Researcher: The target is a carbohydrate-binding protein from Bacillota, possibly just one domain of it: MTDLPFAEGDYQHGPDSGIRVSPVPVTKGEELEIKYNGLLAQSGADAVFLHYGFGPGNWRGVREVPMRKTDDGQWTARVYADGSGRFSFCFRDSLYNWDNNSGKNWSYLIHGSDERQH

The starting antibody Fv, with heavy (H:) and light (L:) chains each numbered sequentially, is: VH: QVQLVQSGAEVKKPGASVKVSCKASGYTFTDHSINWMRQAPGQGLEWMGWIHPYDALTKYADKFQGRVTFTLDTSISTAYMELSRLRSDDTAVYYCAREEYYPGGFAYWGQGTLVTVSS VL: DVVMTQSPLSLPVTLGQPASISCRSSQSLLHSNGNTMLHWYLQKPGQSPQLLIYKVSDRASGVPDRFSGSGSGTDFTLKISRVEAEDVGVYYCMQQFKYPLTFGQGTKLEIK

Here is the predicted structure of the unmutated complex.
């Protein structure tokens, strides 16, 4: 799934998925804001965690951070694109119910013109 | 070499409070929740709740709600559990453990802190 | 609360022989995504618990392959193919499916 050839994540391809990433395109070393209003939020989760790493393939540098619930019921987190390849992520609640985009996850190509793998 | 080191044993009277520390090393403290469990003498394990050091978000087991408080000092990578209005049936070994955010479960535990509540 | 029931509570075993420990939950632990957050711990005498098996069947780092886990839904089993002296202690199952997180009562494994 994460090794699809198209530029999957340069744009929001499923607005009803409830995911927004900014800024796009993703640039290495810059802070990203991830907004989430997907299945876990719509199910009333009491906590949502951003699970992220650097792909493609098996994710490198996997981390999790709790997201902050905003007044409109969405969840937000700010993290750094401090790896190479693809910024790859999914979400879970505190009891390991996952929203992983039906197994596909989400990912964005990390742009850093002189540091990209050729 | 992830390590959780807890404070020493405590003897308390009923009605008092106790605060147990759990100092973490060998990993980024803010990346993992710390869960607290206890084990009464000769008994099984009981989950008390967790705190996530990234933002101090907490979850308490309903049984302990109102009596237990989890806090942090992130400058020294330390989590604290304070239990108030102690009763004799609070006598137990108290454990902190790091939650593994993938795949879950508790791979790293502190050595335990015996809290004895006696009149 | 999800009640976790272990059997047997006491398990004397001859060295080199297999051992089997049952854990039953009062409700299914199967997530809609197919995951089952059922973990096994060993508490050796005088020690903290240590993770043996996570997610029913996956061995934690450093755990010998003589330990295996299986099961689904409400019925779970931990097996030791050949018991060694170092396996003595109390074995606990734990569910991470619903709050509060709950442990089984423990199974004390002893060498007879």
């Amino acid at each position: 799934m994460t090794d699809l050839p198209f530029a999957e994540g340069d744009y929001q391809h499923g607005p009803d998925s409830g995911i927004r990433v900014s800024p796009v395109p993703v640039t290495k070393g810059e802070e990203l804001e991830i907004k989430y209003n997907g299945l876990l939020a719509q199910s009333g989760a009491d906590a949502v965690f951003l699970h992220y790493g650097f792909g493609p393939g098996n994710w490198r540098g996997v981390r999790e951070v709790p997201m902050r619930k905003t007044d409109d019921g969405q969840w937000t987190a700010r993290v750094y694109a401090d790896g190479s390849g693809r910024f790859s992520f999914c979400f879970r609640d505190s009891l390991y119910n996952w929203d992983n985009n039906s197994g596909k996850n989400w990912s964005y190509l990390i742009h850093g013109s002189d540091e990209r793998q050729h | 070499q992830v390590q959780l080191v807890q404070s020493g044993a405590e003897v308390k009277k009923p009605g008092a409070s106790v605060k147990v520390s759990c100092k973490a090393s060998g990993y980024t403290f803010t990346d993992h929740s710390i869960n607290w469990m206890r084990q009464a003498p000769g008994q099984g394990l009981e989950w008390m709740g967790w705190i996530h050091p990234y933002d101090a978000l907490t979850k308490y087991a309903d049984k302990f709600q109102g009596r237990v408080t989890f806090t942090l000092d992130t400058s020294i990578s330390t989590a604290y559990m304070e239990l108030s209005r102690l009763r004799s049936d609070d006598t137990a070994v108290y454990y902190c453990a790091r939650e593994e955010y993938y795949p879950g479960g508790f791979a790293y535990w502190g050595q335990g802190t015996l809290v004895t509540v006696s009149s | 609360d999800v009640v976790m029931t272990q059997s047997p509570l006491s398990l004397p075993v001859t060295l080199g022989q297999p051992a089997s420990i049952s854990c039953r939950s009062s409700q299914s632990l199967l997530h809609s995504n197919g995951n089952t957050m059922l973990h096994w711990y060993l508490q050796k005498p005088g020690q903290s618990p240590q993770l043996l098996i996570y997610k029913v069947s996956d061995r934690a780092s450093g755990v010998p392959d003589r330990f295996s886990g299986s099961g689904s839904g409400t019925d779970f089993t931990l097996k030791i193919s050949r018991v060694e002296a170092e396996d003595v202690g109390v074995y606990y199952c734990m569910q991470q499916f619903k709050y509060p997180l709950t442990f089984g009562q423990g199974t004390k494994l002893e060498i007879k």

Modeller: Every structure and every effect on binding discussed here comes from a model's prediction of the interface, not from measurement.

Researcher: The first round is H:Y54L in CDR-H2, where the tyrosine rests against target Val65 and Pro66. What happens?

Modeller: Computed binding goes down sharply, and the antibody can no longer be placed with confidence. In this setting, leucine probably cannot replace the broad surface of the ring. The starting design remains the baseline.

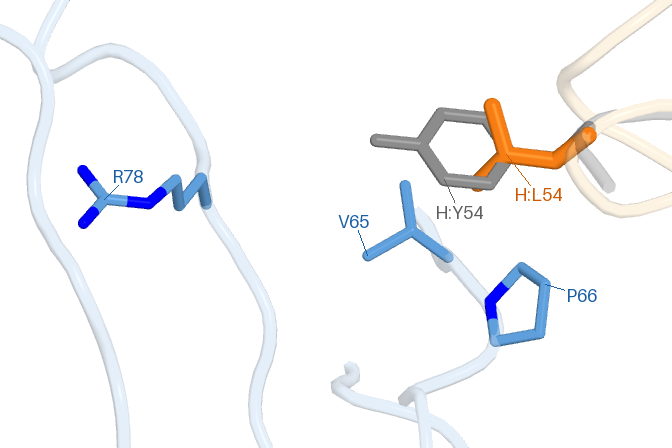
H:Y54L is overlaid on the earlier pose near target Val65, Pro66 and Arg78, with the old side chain gray, the new one orange and target residues blue. Here and below, any dashes link polar atoms that lie close in one sampled model; the text goes by what most predictions agree on, which may be fewer bonds.

Researcher: H:Ser33 in CDR-H1 has no consistent contact with the target. What does H:S33L do?

Modeller: It sends computed binding far down, so serine stays. No reliable pose emerges; perhaps the larger side chain does not fit the interface as currently arranged.

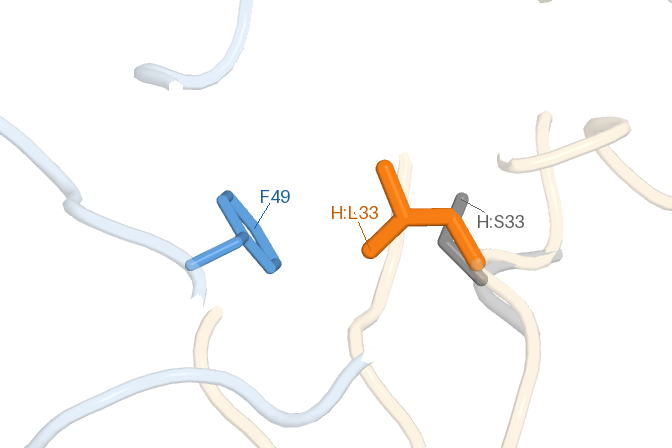
H:S33L is overlaid on the earlier pose beside target Phe49.

Researcher: And H:Y54A, which removes the ring lying on target Val65 and Pro66?

Modeller: Computed binding drops steeply, and the mutation is discarded. The placement is again uncertain. With leucine and alanine both falling short, the starting pose seems to depend on that tyrosine.

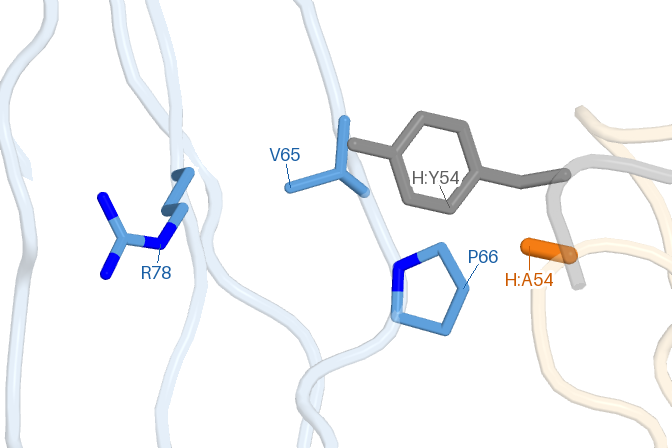
H:Y54A is shown with target Val65, Pro66 and Arg78.

Researcher: Next is H:H52L/H:L57R in CDR-H2. The histidine touches target Phe49 and Pro66, while the leucine only grazes target Ala47.

Modeller: Computed binding goes up, making this the baseline. H:Leu52 sits on target Pro66, H:Arg57 lies against target Trp75, and the pose shifts. H:Tyr54 trades target Val65 for Met67 and Arg68, H:Asp31 loses its salt bridge to target Arg63, and H:Asp55 leaves target Pro66. Arginine often stacks well on tryptophan, but either mutation could be responsible.

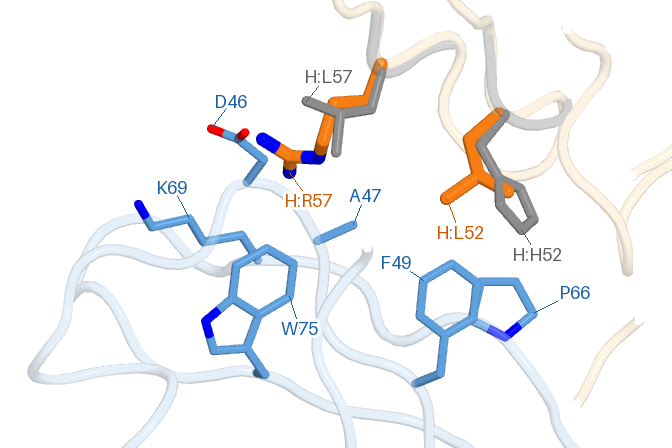
H:H52L/H:L57R is shown in the new pose, old binder overlaid, near target Ala47, Phe49, Pro66 and Trp75.

Researcher: What about L:K98W in CDR-L3, where the lysine just brushes target Leu95?

Modeller: There is a large fall in computed binding, so lysine is kept. Without a dependable pose, contacts cannot explain it, though the bulky indole might disturb the loop.

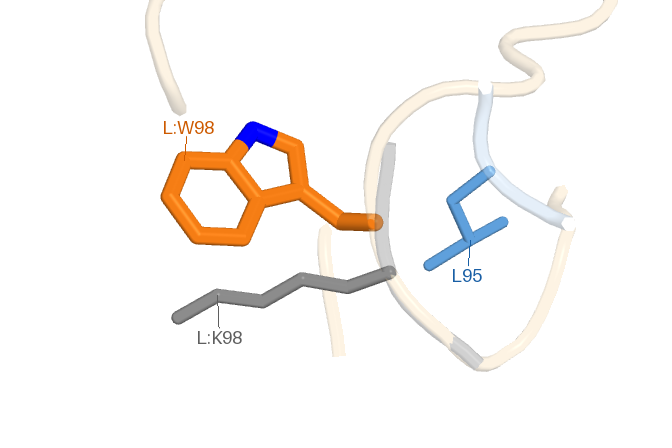
L:K98W is shown beside target Leu95.

Researcher: H:Asp55 in CDR-H2 now makes only glancing contact with target Met67 and Arg68. How does H:D55G fare?

Modeller: Computed binding is about level, and the baseline stands. Glycine makes no lasting contact, which suggests the aspartate contributes little here.

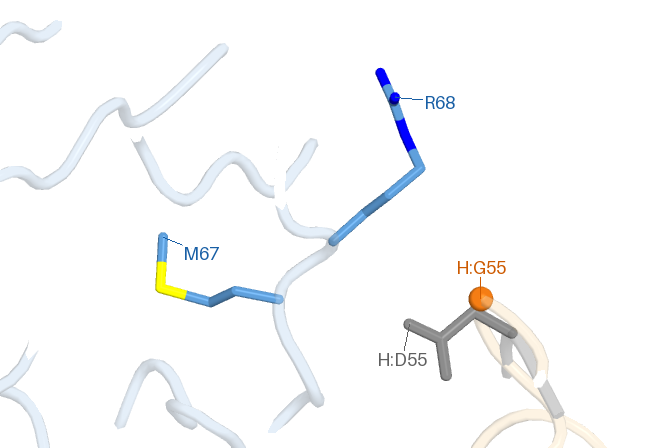
H:D55G is shown with target Met67 and Arg68.

Researcher: This round applies H:S33L to the current baseline, where the serine still has no regular partner on the target.

Modeller: This time computed binding rises, and the mutation is carried forward. H:Leu33 meets target Phe49, a natural hydrophobic pairing. H:Lys59 also settles against target Asp46, and H:Tyr102 against target Val62. The earlier CDR-H2 mutations probably made room, since H:Leu52 does not touch target Phe49 as the histidine did.

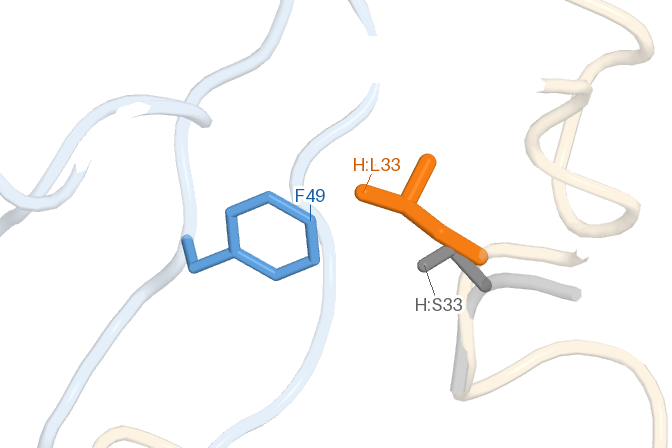
H:S33L is shown next to target Phe49.

Researcher: H:Asp31 in CDR-H1 currently touches target Pro66. What comes of H:D31F?

Modeller: Computed binding hardly moves, so aspartate stays. The phenylalanine covers target Val65 and Pro66, but H:Tyr102 loses its packing against target Glu64. The gain and loss may cancel.

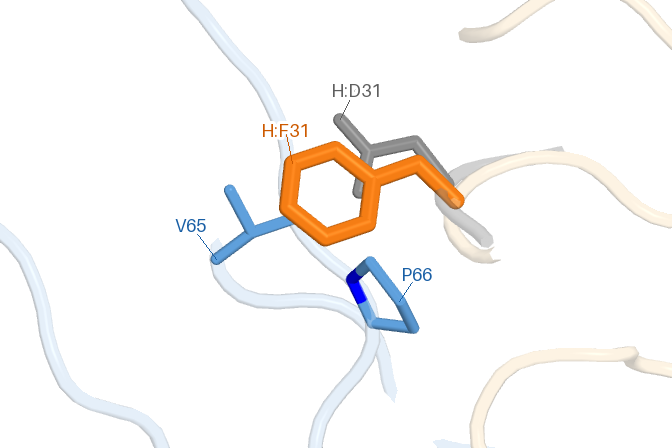
H:D31F is shown with target Val65 and Pro66.

Researcher: Consider L:Q96Y/L:Y99T in CDR-L3. The glutamine lies against target Tyr96, and L:Tyr99 hydrogen-bonds to target Ser94 while touching target Leu95.

Modeller: Computed binding goes a long way down, and the pair is dropped. The complex has no trustworthy arrangement. Threonine may be too short to replace the tyrosine's contacts, or the new ring may crowd target Tyr96; the two effects cannot be separated.

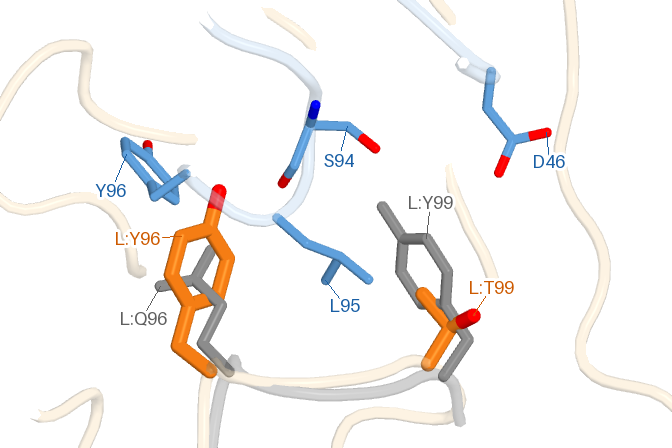
L:Q96Y/L:Y99T is overlaid on the earlier pose near target Asp46, Ser94, Leu95 and Tyr96.

Researcher: In the same loop, L:Phe97 scarcely reaches target Leu95. What does L:F97Y change?

Modeller: It leaves computed binding much the same and is not adopted. The tyrosine is equally peripheral, so its hydroxyl probably adds little. Elsewhere, H:Tyr101 gains a hydrogen bond to the backbone of target Glu64, while H:Lys59 loses packing against target Asp46.

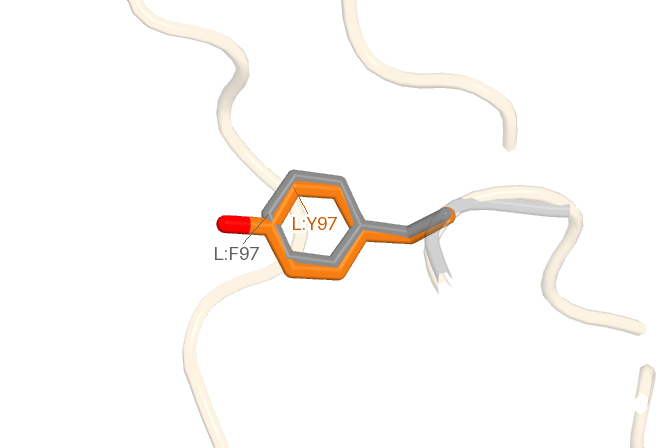
L:F97Y is shown with no target residue near enough to draw.

Researcher: How about H:Y101L in CDR-H3, where the tyrosine leans on target Glu64?

Modeller: Up goes computed binding, giving a new baseline. H:Leu101 keeps that contact, adds target Phe49, and forms backbone hydrogen bonds with target Arg92 and Tyr96. H:Gly104 gains a backbone hydrogen bond with target Tyr96 too. The compact hydrophobic side chain likely lets the loop fit more closely.

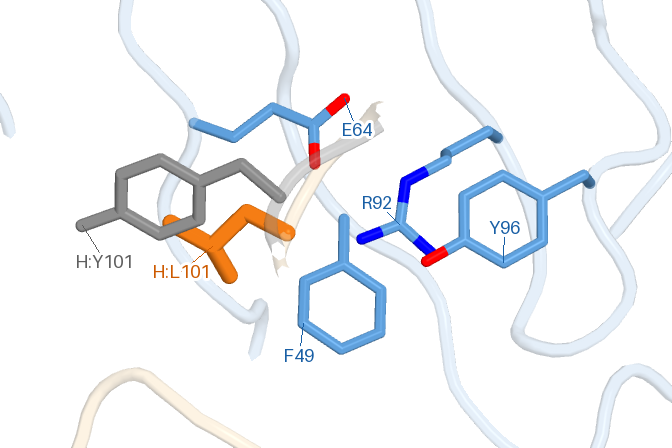
H:Y101L is shown among target Phe49, Glu64, Arg92 and Tyr96.

Researcher: H:Leu52 sits on target Pro66. What follows from H:L52F?

Modeller: Computed binding goes down, so leucine remains. The ring reaches target Ala47, Phe49 and Pro66, and H:Tyr102 picks up target Tyr96. However, packing is lost between H:Leu33 and target Phe49, H:Asp31 and target Pro66, and H:Lys59 and target Asp46. The larger residue seems to gain its contacts at its neighbours' expense.

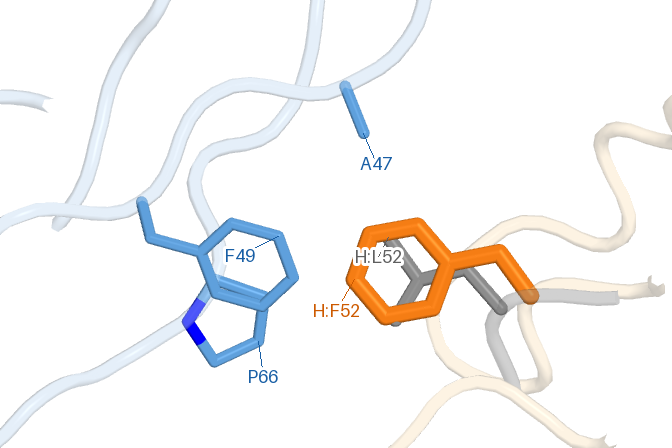
H:L52F is shown with target Ala47, Phe49 and Pro66.

Researcher: H:Y54L comes up again, with the tyrosine now lying along target Pro66, Met67 and Arg68.

Modeller: Computed binding increases, and the leucine joins the baseline. It holds those contacts and adds a backbone hydrogen bond with target Arg68. H:Tyr102 gains contact with target Tyr96, although H:Glu100 and H:Leu101 lose their backbone hydrogen bonds to the target. Since the pose shifted, this position faces a different patch, where a smaller side chain may let the backbone approach.

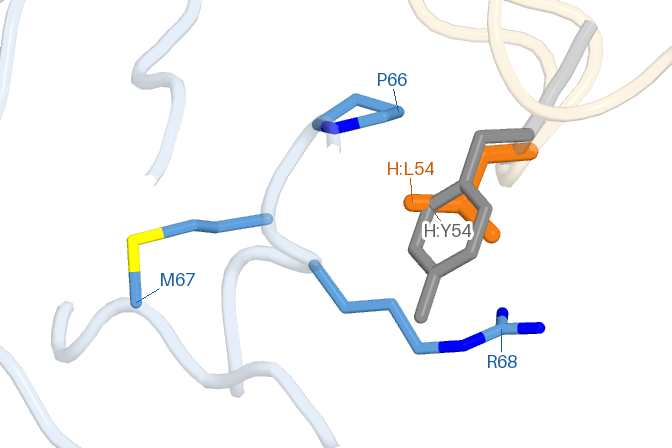
H:Y54L is shown alongside target Pro66, Met67 and Arg68.

Researcher: What of H:L52H/H:L101E? The first leucine touches target Pro66, the second target Phe49 and Glu64.

Modeller: Computed binding plunges, and neither is kept. No convincing pose is predicted. A glutamate beside the target's acidic Glu64 and hydrophobic Phe49 is a plausible cause, but the restored histidine could also crowd H:Leu33.

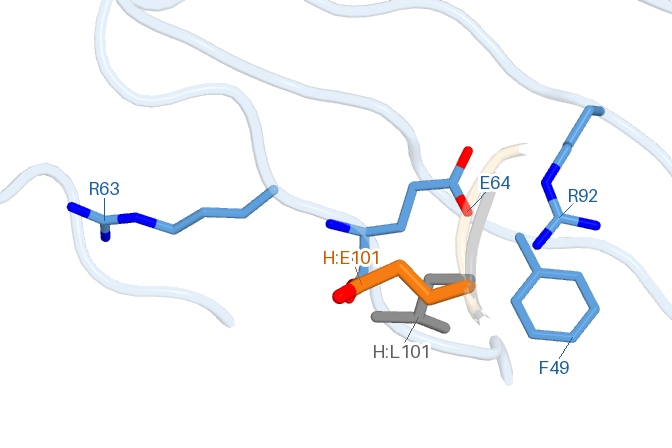
H:L101E is overlaid on the earlier pose near target Phe49, Arg63, Glu64 and Arg92.

Researcher: Now H:R57Y/L:M37F. The arginine contacts target Trp75 and the similarly charged Lys69, while the CDR-L1 methionine rests on target Tyr96.

Modeller: The pair takes computed binding down, leaving the baseline in place. Both rings keep those contacts, and H:Tyr57 hydrogen-bonds to the backbone of target Lys69. H:Asp55 gains a salt bridge to target Arg68, and L:Asn33 a hydrogen bond to the backbone of target Tyr96. Only the packing of H:Lys59 against target Asp46 is lost, so the contacts do not readily explain the decline.

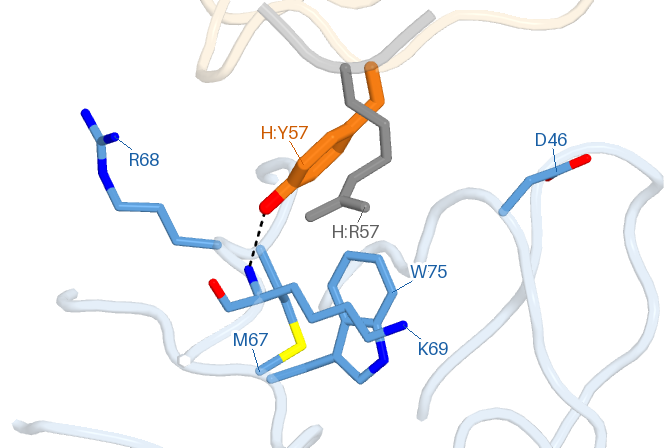
H:R57Y is shown with target Asp46, Arg68, Lys69 and Trp75.

Researcher: And H:L33I/L:M37G, where the leucine meets target Phe49 and the methionine target Tyr96?

Modeller: Computed binding holds roughly steady, and the baseline is retained. Isoleucine still reaches target Phe49, glycine loses the methionine's contact, and H:Glu100 regains its backbone hydrogen bond with target Tyr96. The methionine may be dispensable, unless the other changes compensate.

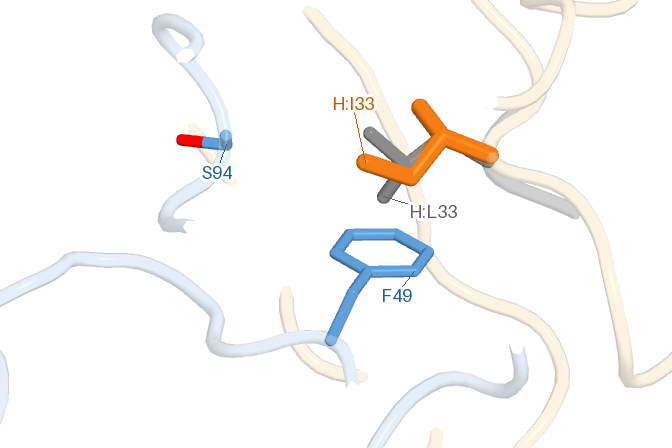
H:L33I is shown with target Phe49 and Ser94.

Researcher: H:R57L puts the original leucine in place of the arginine lying against target Lys69 and Trp75. What results?

Modeller: Computed binding is essentially unchanged, so arginine stays. Leucine touches target Ala47 and Trp75, and the H:Glu100 backbone bond with target Tyr96 appears here too. The positive charge seems unnecessary, hinting that H:H52L mattered more in their shared round, though the surroundings have since changed.

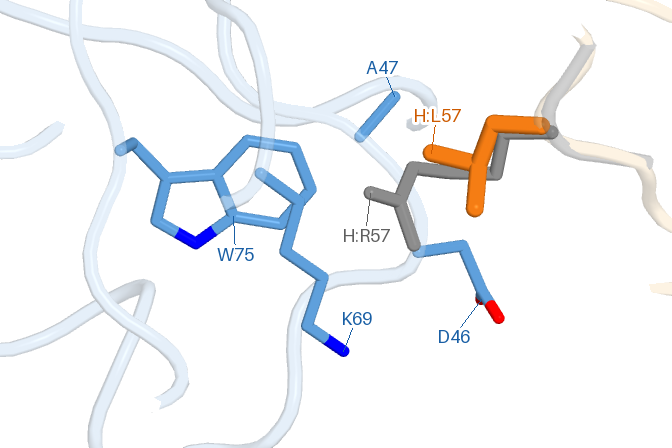
H:R57L is shown with target Asp46, Ala47, Lys69 and Trp75.

Researcher: Which design is best overall?

Modeller: The one carrying H:S33L/H:H52L/H:Y54L/H:L57R/H:Y101L, with the light chain unchanged. Its computed binding is far above that of the start, and its interface is confidently predicted. Its sequence is: VH: QVQLVQSGAEVKKPGASVKVSCKASGYTFTDHLINWMRQAPGQGLEWMGWILPLDARTKYADKFQGRVTFTLDTSISTAYMELSRLRSDDTAVYYCAREELYPGGFAYWGQGTLVTVSS VL: DVVMTQSPLSLPVTLGQPASISCRSSQSLLHSNGNTMLHWYLQKPGQSPQLLIYKVSDRASGVPDRFSGSGSGTDFTLKISRVEAEDVGVYYCMQQFKYPLTFGQGTKLEIK

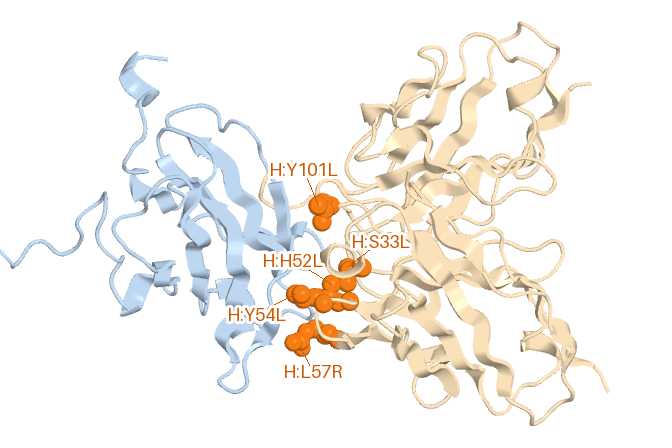
The whole final complex is shown with the target pale blue, the binder pale orange and side chains that differ from the start as orange spheres.

Researcher: So what does this target want from a binder?

Modeller: The predictions favor medium-sized aliphatic side chains on the target's exposed strands: leucine at H:33 and H:101 against target Phe49, and at H:52 and H:54 along target Pro66 to Arg68. Isoleucine also appears acceptable at H:33, and either arginine or leucine at H:57 can cover target Trp75. Context matters, because the leucines at H:33 and H:54 are strongly disfavored in the starting design and help only in later baselines with the shifted pose.

Around that core, the favored design keeps polar and aromatic partners. H:Lys59 forms a salt bridge with target Asp46, H:Trp50 covers target Asp46 and Ala47, and H:Tyr102 lies against target His51, Tyr96 and Trp98. H:Glu99, L:His31, L:Gln96 and L:Tyr99 hold the target stretch from Ser94 to Asn97.

The predictions argue against phenylalanine at H:52, tryptophan at L:98, and the pairs L:Q96Y/L:Y99T, H:L52H/H:L101E and H:R57Y/L:M37F. No round that introduces an aromatic residue raises computed binding, so a side chain that fits alongside its neighbours looks more useful here than a larger one that touches more of the target.